Student: How does a binder grip a site where greasy side chains and exposed backbone lie among charged groups? That is the problem posed by this YCII-related domain-containing protein from Amycolatopsis sp. CA-230715.

The target sequence is: MTPTNGETVKYLLLICVGDKVEVPPGTPNIDQWLAKVGDRRLHGSEIRPISDAATVRTRSGEVVVSSGPFAETAEHIAGYDLIECADLDEATEIAAAHPVAHFGSVEIRPLHE

The starting minibinder, of 94 residues, is: SAEEKERILERLQARYRRIERAVRRDPALASDPEVRRYIRVADNAQREMVIHLYKNSRNDERFRAAAREFRRLLYRFARFLGGLDPDVYAEILR

The two are predicted to dock like this:
């Protein structure tokens, strides 16, 4: 969704990598990305390995806790950044510049206002 | 600095690539259960080191600890392979 009256949208960037990670030559460093995104980055963090994850469900009043992520996937979330910018085109430009986009992936999730 | 950490990463990745190539060239090594275990652990260590560098460059301690662990692991892996084929050990550690 593209704002029309100077509004911005928050986007959650999910920084994802696969099981095998090798960084190509020429991958930009993280400081370059942080400088580029500037104040549009509200916050972010590394996320611990999926082996530290737990999944919780409550069904008919019963809490069920299982170790690990709720689904097995080819790539796993290793970090996040919350950004605020004009639209998906801008969010895409920010995500494409992230170093992890060069050897993993950056998934963009727009937030509701 | 991020540049210093990138140089460390590049050097360790190059060493691991040499190990991986040696394993791929020899079907007996590629199918060896202990070699497969070393690969799984090395891939995990590489991934952790990369995440600490490219997601949060300000946390030098996490990167340094991960780099030390990856280096130790690659050394142990190379020694294990050298026990199977001594010529491989010398080439990997150059």
């Amino acid at each position: 969704m593209t704002p029309t009256n100077g509004e911005t949208v928050k986007y959650l960037l999910l920084i994802c990598v696969g099981d095998k990670v090798e960084v190509p030559p020429g991958t930009p460093n993280i400081d370059q990305w942080l400088a580029k995104v500037g104040d549009r980055r509200l916050h972010g963090s590394e996320i611990r390995p999926i082996s530290d994850a737990a999944t919780v469900r409550t069904r008919s009043g019963e809490v069920v806790v299982s170790s690990g992520p709720f689904a097995e996937t080819a790539e796993h979330i290793a970090g996040y950044d919350l950004i605020e910018c004009a639209d998906l085109d801008e969010a895409t430009e920010i995500a494409a510049a992230h170093p992890v986009a060069h050897f993993g992936s950056v998934e963009i999730r727009p937030l509701h206002e | 600095s991020a540049e210093e950490k990138e140089r460390i990463l590049e050097r360790l990745q190059a060493r691991y690539r040499r190990i991986e190539r040696a394993v791929r060239r020899d079907p007996a090594l590629a199918s060896d259960p202990e070699v497969r275990r070393y690969i799984r652990v090395a891939d995990n260590a590489q991934r952790e080191m990369v995440i600490h560098l490219y997601k949060n460059s300000r946390n030098d301690e996490r990167f340094r600890a991960a780099a030390r662990e990856f280096r130790r692991l690659l050394y142990r892996f190379a020694r294990f392979l050298g026990g199977l084929d001594p010529d491989v050990y010398a080439e990997i550690l150059r």

Tutor: It has to cover the nonpolar patches while leaving polar groups with partners or water. All structures and binding effects here are model predictions, and experiments might disagree.

Student: What does I51S+K55V+R58D do to the starting binder?

Tutor: Computed binding goes up, and this variant becomes the parent. In helix 3, S51 trades isoleucine's packing for a hydrogen bond to target E46. In the following loop, V55 rests on target I15, E46 and A78, giving up lysine's salt bridge to target D81 but also its like-charge encounter with target R41. Position 58 has no steady contact either way. Relieving repulsion and satisfying E46 may both help, though their effects aren't separated.

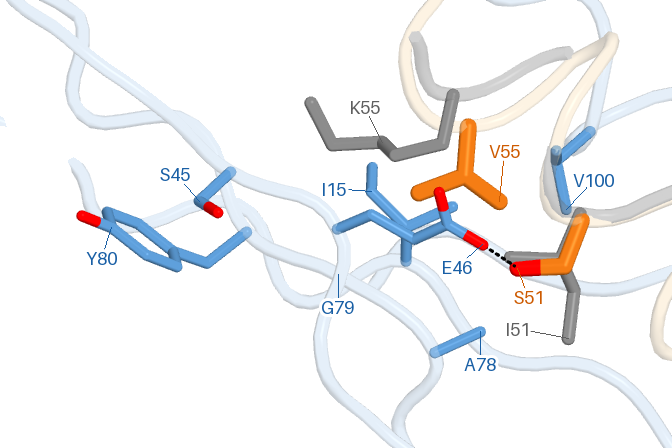
K55V and I51S near target I15, E46 and A78, with old side chains gray, new ones orange and target residues blue. Only one of the repeated predictions is pictured each time, with dashes for its possible hydrogen bonds; the discussion ignores those that don't recur across predictions.

Student: And E20D, in helix 1?

Tutor: The ranking holds steady, so the parent stays. The shorter acid keeps the salt bridge to target K20 and no longer crowds target E22, but binder Q46 loses its hydrogen bond to K20, perhaps offsetting that relief.

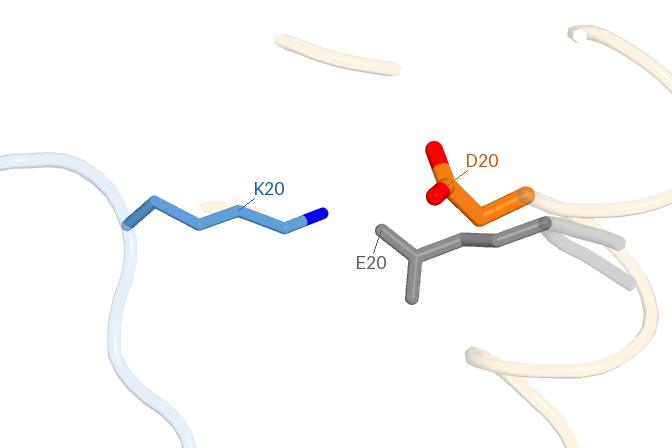
E20D beside target K20.

Student: What about Y16F+Q46N?

Tutor: Computed binding is essentially unchanged. Either ring at 16 only grazes target K20. In helix 3, N46 loses the hydrogen bond to K20 but keeps the one to the target's V21 backbone, so a shorter amide seems adequate.

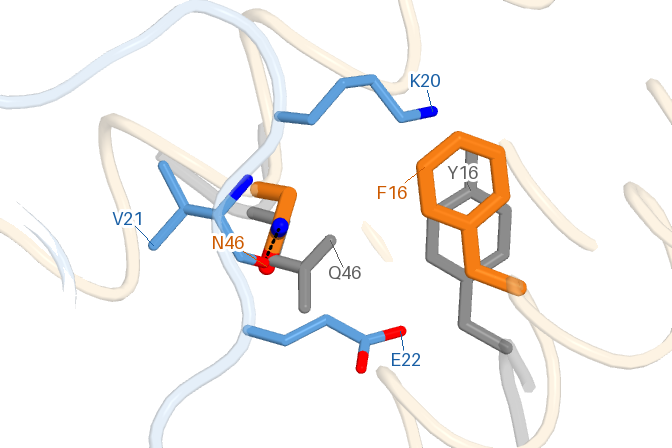
Q46N and Y16F near target K20, V21 and E22.

Student: How does E6A+R17L fare?

Tutor: It ranks level with the parent. Position 6 is peripheral, and L17 in helix 1 lies against target E22 where arginine forms a salt bridge. That bridge appears dispensable, perhaps because water weakens exposed charge pairs.

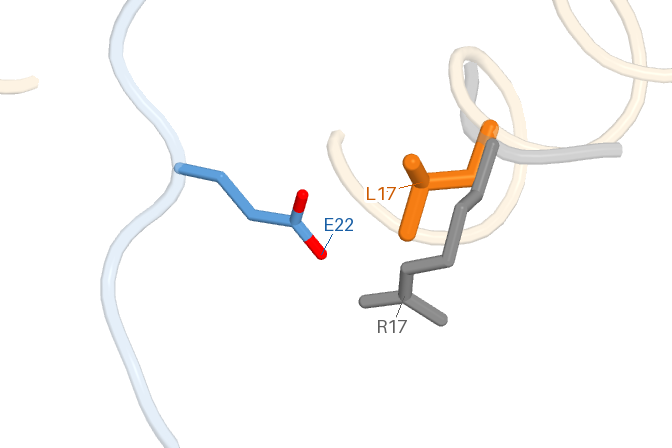
R17L beside target E22.

Student: And R17T+V50D?

Tutor: The calculation strongly disfavors it and finds no reliable binding arrangement. In the parent, V50 in helix 3 nestles among target V21, V23 and F103. Burying a carboxylate there would be costly, making V50D the likelier cause, although threonine also removes the salt bridge to target E22 and suits helices poorly.

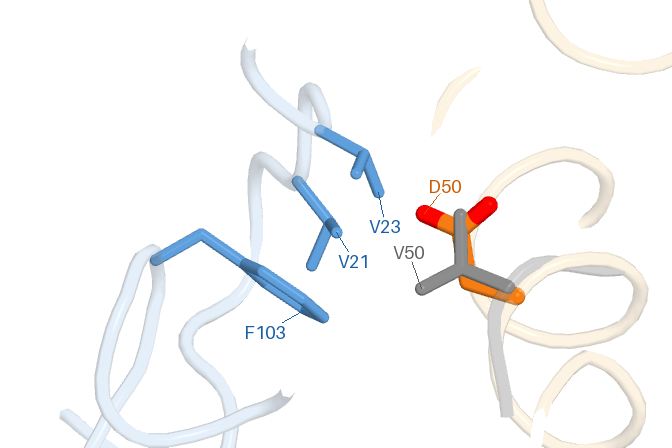
V50D, laid onto the parent's pose, with target V21, V23 and F103.

Student: What happens with R36Q+N56S?

Tutor: Computed binding stays about the same. Position 36 makes no lasting contact. In the loop, S56 still lies against target E46, adding contact with target S45 and a hydrogen bond to target R41, without evident benefit.

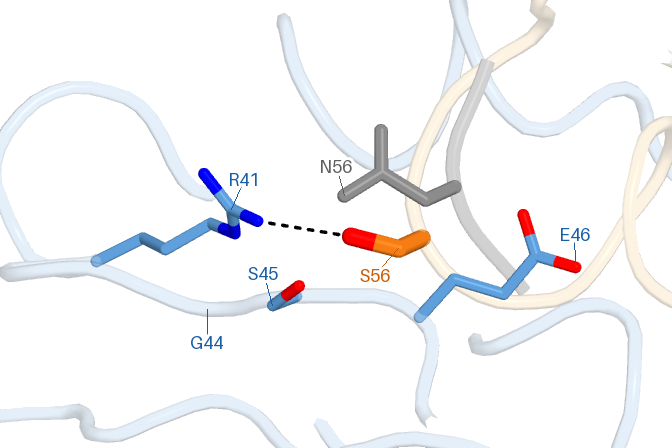
N56S near target R41, S45 and E46.

Student: What of A2P+S51I+V55G?

Tutor: It ranks worse. P2 touches target N29, and I51 recovers its original packing at the cost of the hydrogen bond to target E46. Glycine at 55 gives up contact with target I15 and A78, while binder H52 and N56 stop packing against E46. The loss of a nonpolar side chain at 55 plausibly contributes.

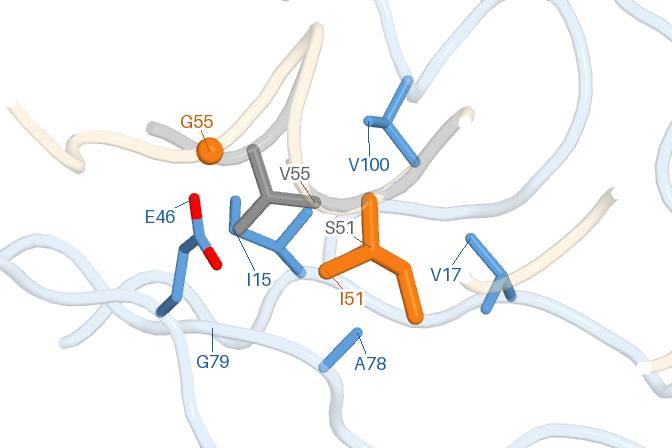
V55G and S51I near target I15, V17, E46 and A78.

Student: And L9D+Q13L+R47F?

Tutor: This is predicted to diminish binding sharply, leaving no trustworthy pose. In the parent, L9 covers target V23, Q13 hydrogen-bonds to that residue's backbone, and R47 in helix 3 bonds to the target's D19 backbone. Leucine and phenylalanine side chains cannot make those bonds, and aspartate is a poor neighbor for valine, so any of the three could matter.

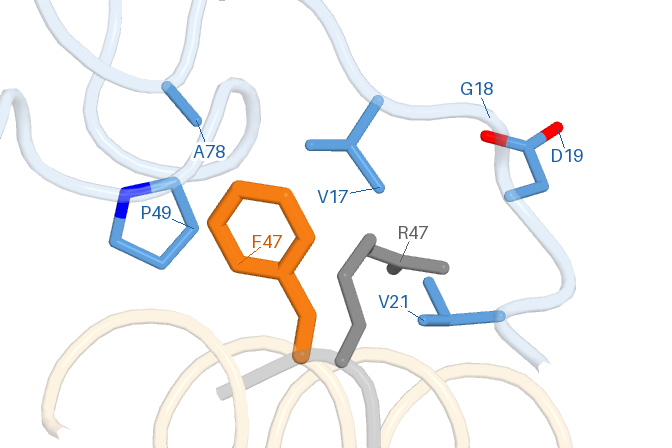
R47F near target V17, G18, D19 and V21.

Student: What does R40K do?

Tutor: The calculation is indifferent. Neither side chain has a steady target contact from this spot in helix 3, and the charge is conserved.

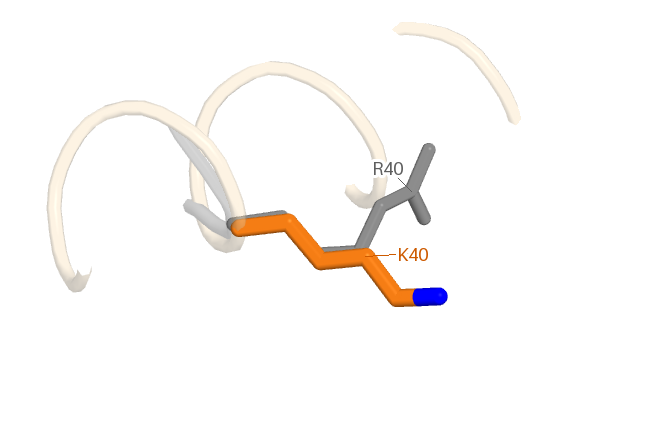
R40K, with no target residue close enough to be drawn.

Student: And V55L?

Tutor: It ranks about even. Leucine keeps valine's contacts, reaches target G79 and makes a backbone-to-backbone hydrogen bond with target E46. The patch apparently accepts either side chain, and the parent keeps valine.

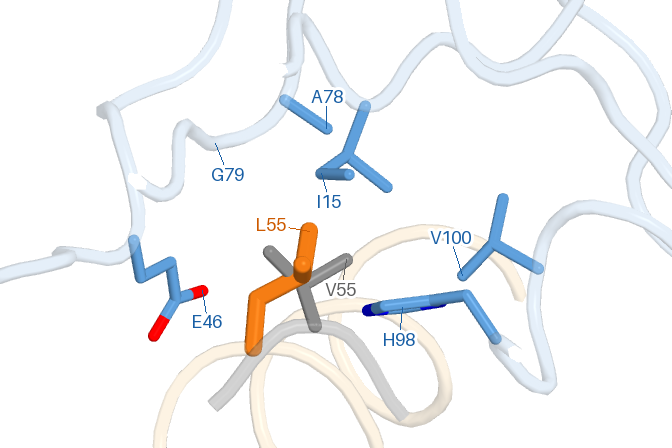
V55L near target I15, E46, A78 and G79.

Student: How about R17F+L53I+R62K?

Tutor: Computed binding goes down. F17 replaces the salt bridge to target E22 with packing, while positions 53 and 62 are marginal. Binder L9 and Q13 both lose interactions with target V23. Since leucine is tolerated at 17, a disturbance of helix 1 seems a likelier explanation than the missing charge.

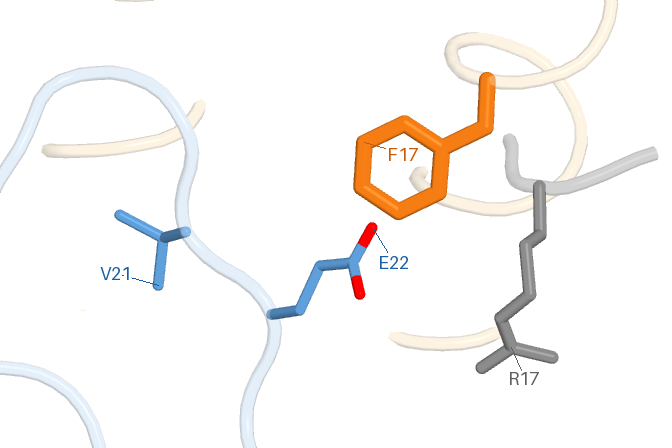
R17F near target V21 and E22.

Student: And L9K+D43E+R62N?

Tutor: The calculation disfavors it. K9 scarcely reaches target V23, and E43 in helix 3 loses aspartate's salt bridge to target K20 while approaching the like-charged target D19. Binder E20 loses its bridge to K20 too, and position 62 remains marginal. Poorer packing and poorer charge pairing could each contribute.

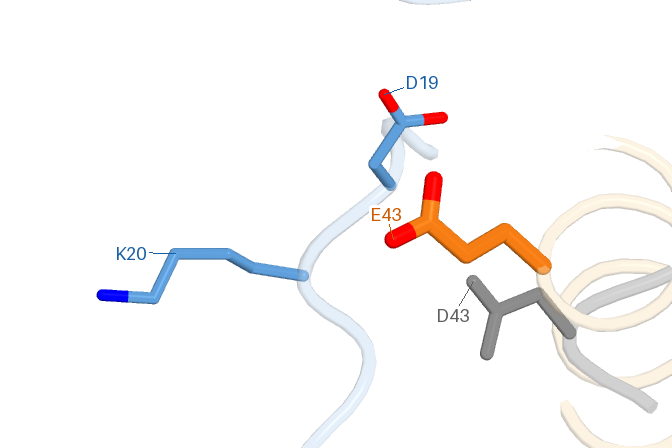
D43E between target D19 and K20.

Student: What comes of Q46E+V55L+N56D?

Tutor: It ranks worse. The binder's new E46 forms a salt bridge with target K20 but loses the bond to the target's V21 backbone. D56 puts negative charge beside the target's own E46, and helix 1 loses contacts with target V23. V55L alone is neutral, so suspicion falls on the new acids.

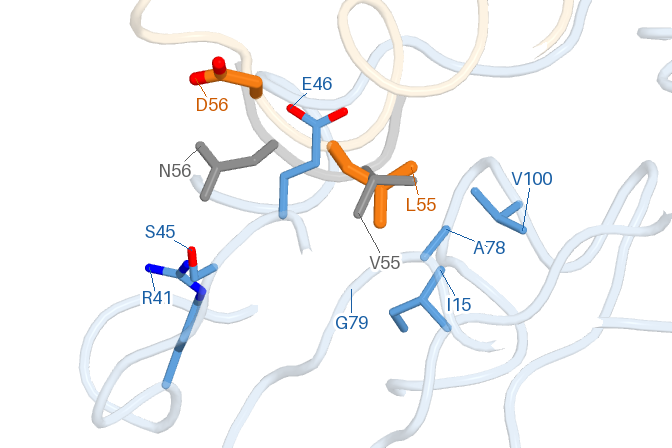
V55L and N56D near target I15, R41, E46 and A78.

Student: And E10Q+E20D?

Tutor: This is predicted to boost binding and becomes the parent. In helix 1, where E10 has no steady contact, Q10 hydrogen-bonds to the target's V23 backbone and touches target P25. D20 retains the bridge to target K20. Because E20D alone is neutral, the gain probably comes from glutamine, whose amide can donate a hydrogen bond as a carboxylate cannot.

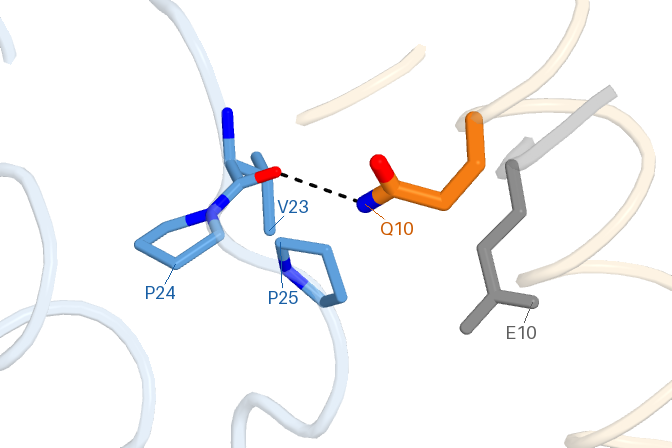
E10Q near target V23, P24 and P25.

Student: What about D43S+Y54W+N56T?

Tutor: Computed binding falls steeply, and no dependable pose emerges. In the parent, Y54 in helix 3 fits among target V23, T27, P99 and F103, where tryptophan may be too bulky. However, S43 also removes a salt bridge to target K20, and T56 adds branching beside target S45 and E46, so the cause is unresolved.

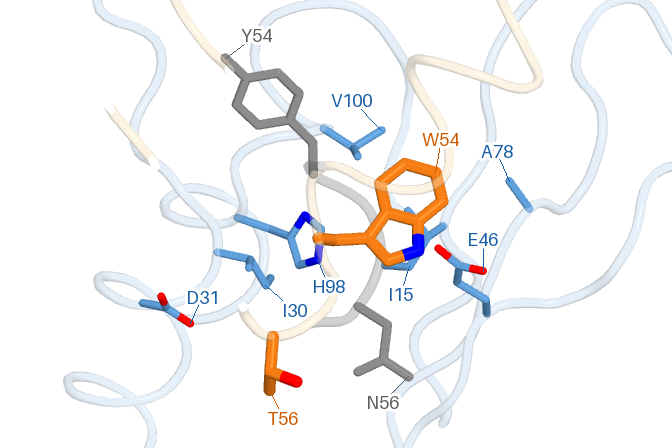
Y54W and N56T with target I15, I30, E46 and V100.

Student: How does Q13N fare?

Tutor: The calculation favors it, making it the parent. The shorter amide leaves target E22 and V23 and hydrogen-bonds to the target's V21 backbone instead. Binder Y16 and D20 now rest against target K20, although D20's salt bridge is lost. Asparagine may suit the spacing better while Q10 serves the V23 backbone.

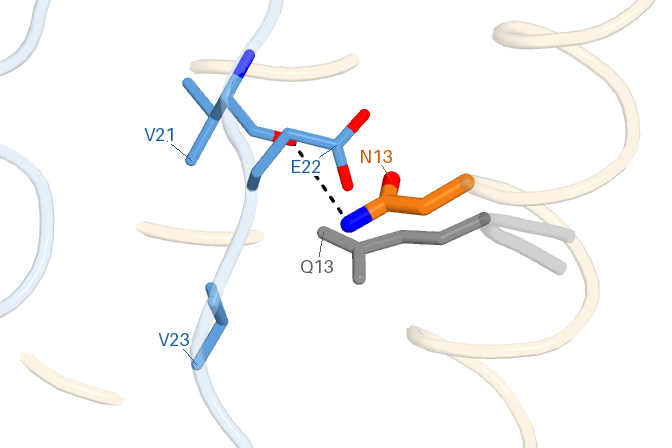
Q13N along target V21, E22 and V23.

Student: And Q46W+S57V?

Tutor: It ranks far worse. W46 still bonds to the target's V21 backbone but leaves target K20, and binder N13 loses its own bond to V21. Position 57 only brushes target I30 either way. The large ring may displace N13, though these modest contact changes don't fully explain the drop.

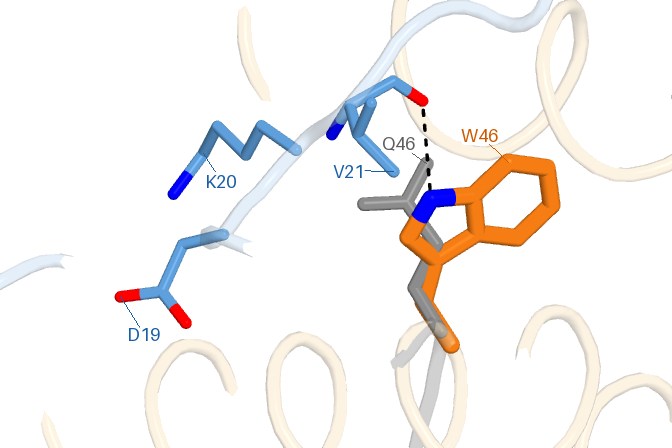
Q46W near target D19, K20 and V21.

Student: What does L9N+H52Q do?

Tutor: It is predicted to diminish binding greatly. N9 largely loses touch with target V23, and Q52 in helix 3 gives up histidine's hydrogen bond and packing with target E46. Binder S51 and N13 lose their hydrogen bonds as well. Separate parts of the interface appear to loosen together, so neither substitution can be singled out.

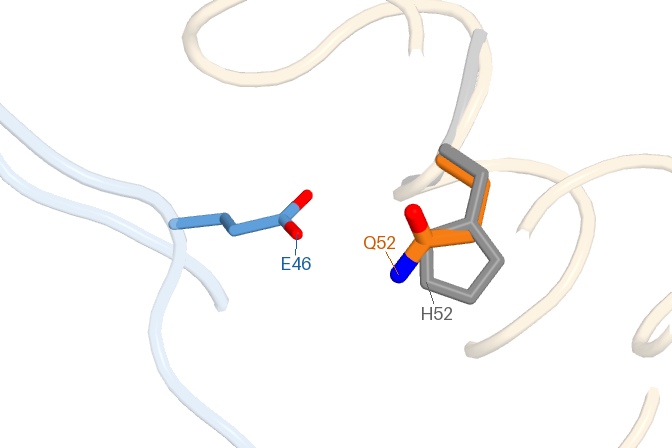
H52Q beside target E46.

Student: Which design is best overall?

Tutor: The one carrying E10Q+Q13N+E20D+I51S+K55V+R58D. It ranks far better than the start, and its interface is predicted with confidence.

Its sequence is: SAEEKERILQRLNARYRRIDRAVRRDPALASDPEVRRYIRVADNAQREMVSHLYVNSDNDERFRAAAREFRRLLYRFARFLGGLDPDVYAEILR

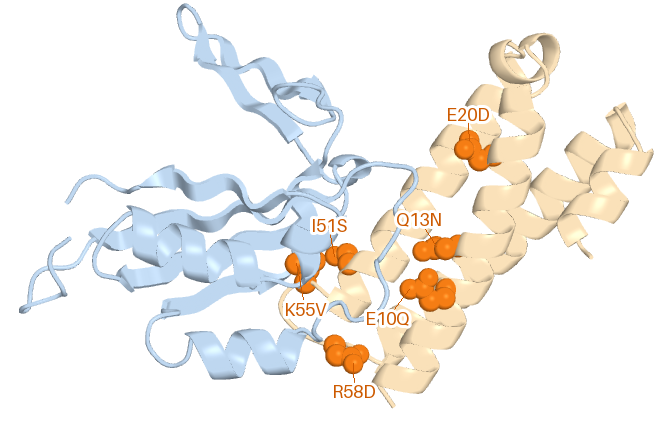
The final complex, with the target pale blue, the binder pale orange and side chains that differ from the start as orange spheres.

Student: So what does this target want from a binder?

Tutor: The predictions favor nonpolar cover from binder L9, V50 and Y54 over the patch around target V21, V23 and F103, with valine or leucine at 55 against target I15 and A78. Along the exposed backbone from target V17 to V23, they favor hydrogen-bonding side chains: amides at binder positions 10, 13 and 46, and arginine at 47. The best design also offers binder S51 and H52 as partners for target E46, D43 for target K20, and a small neutral polar residue at 56. Binder positions 36 and 40 accept the changes tried, and 17 tolerates leucine.

The calculation disfavors variants with polar or charged residues at 9 or 50, glycine at 55, new acids at 46 and 56, or large aromatic replacements at 17, 46, 47 or 54. Those warnings come from combined substitutions, so each is an inference about what to avoid.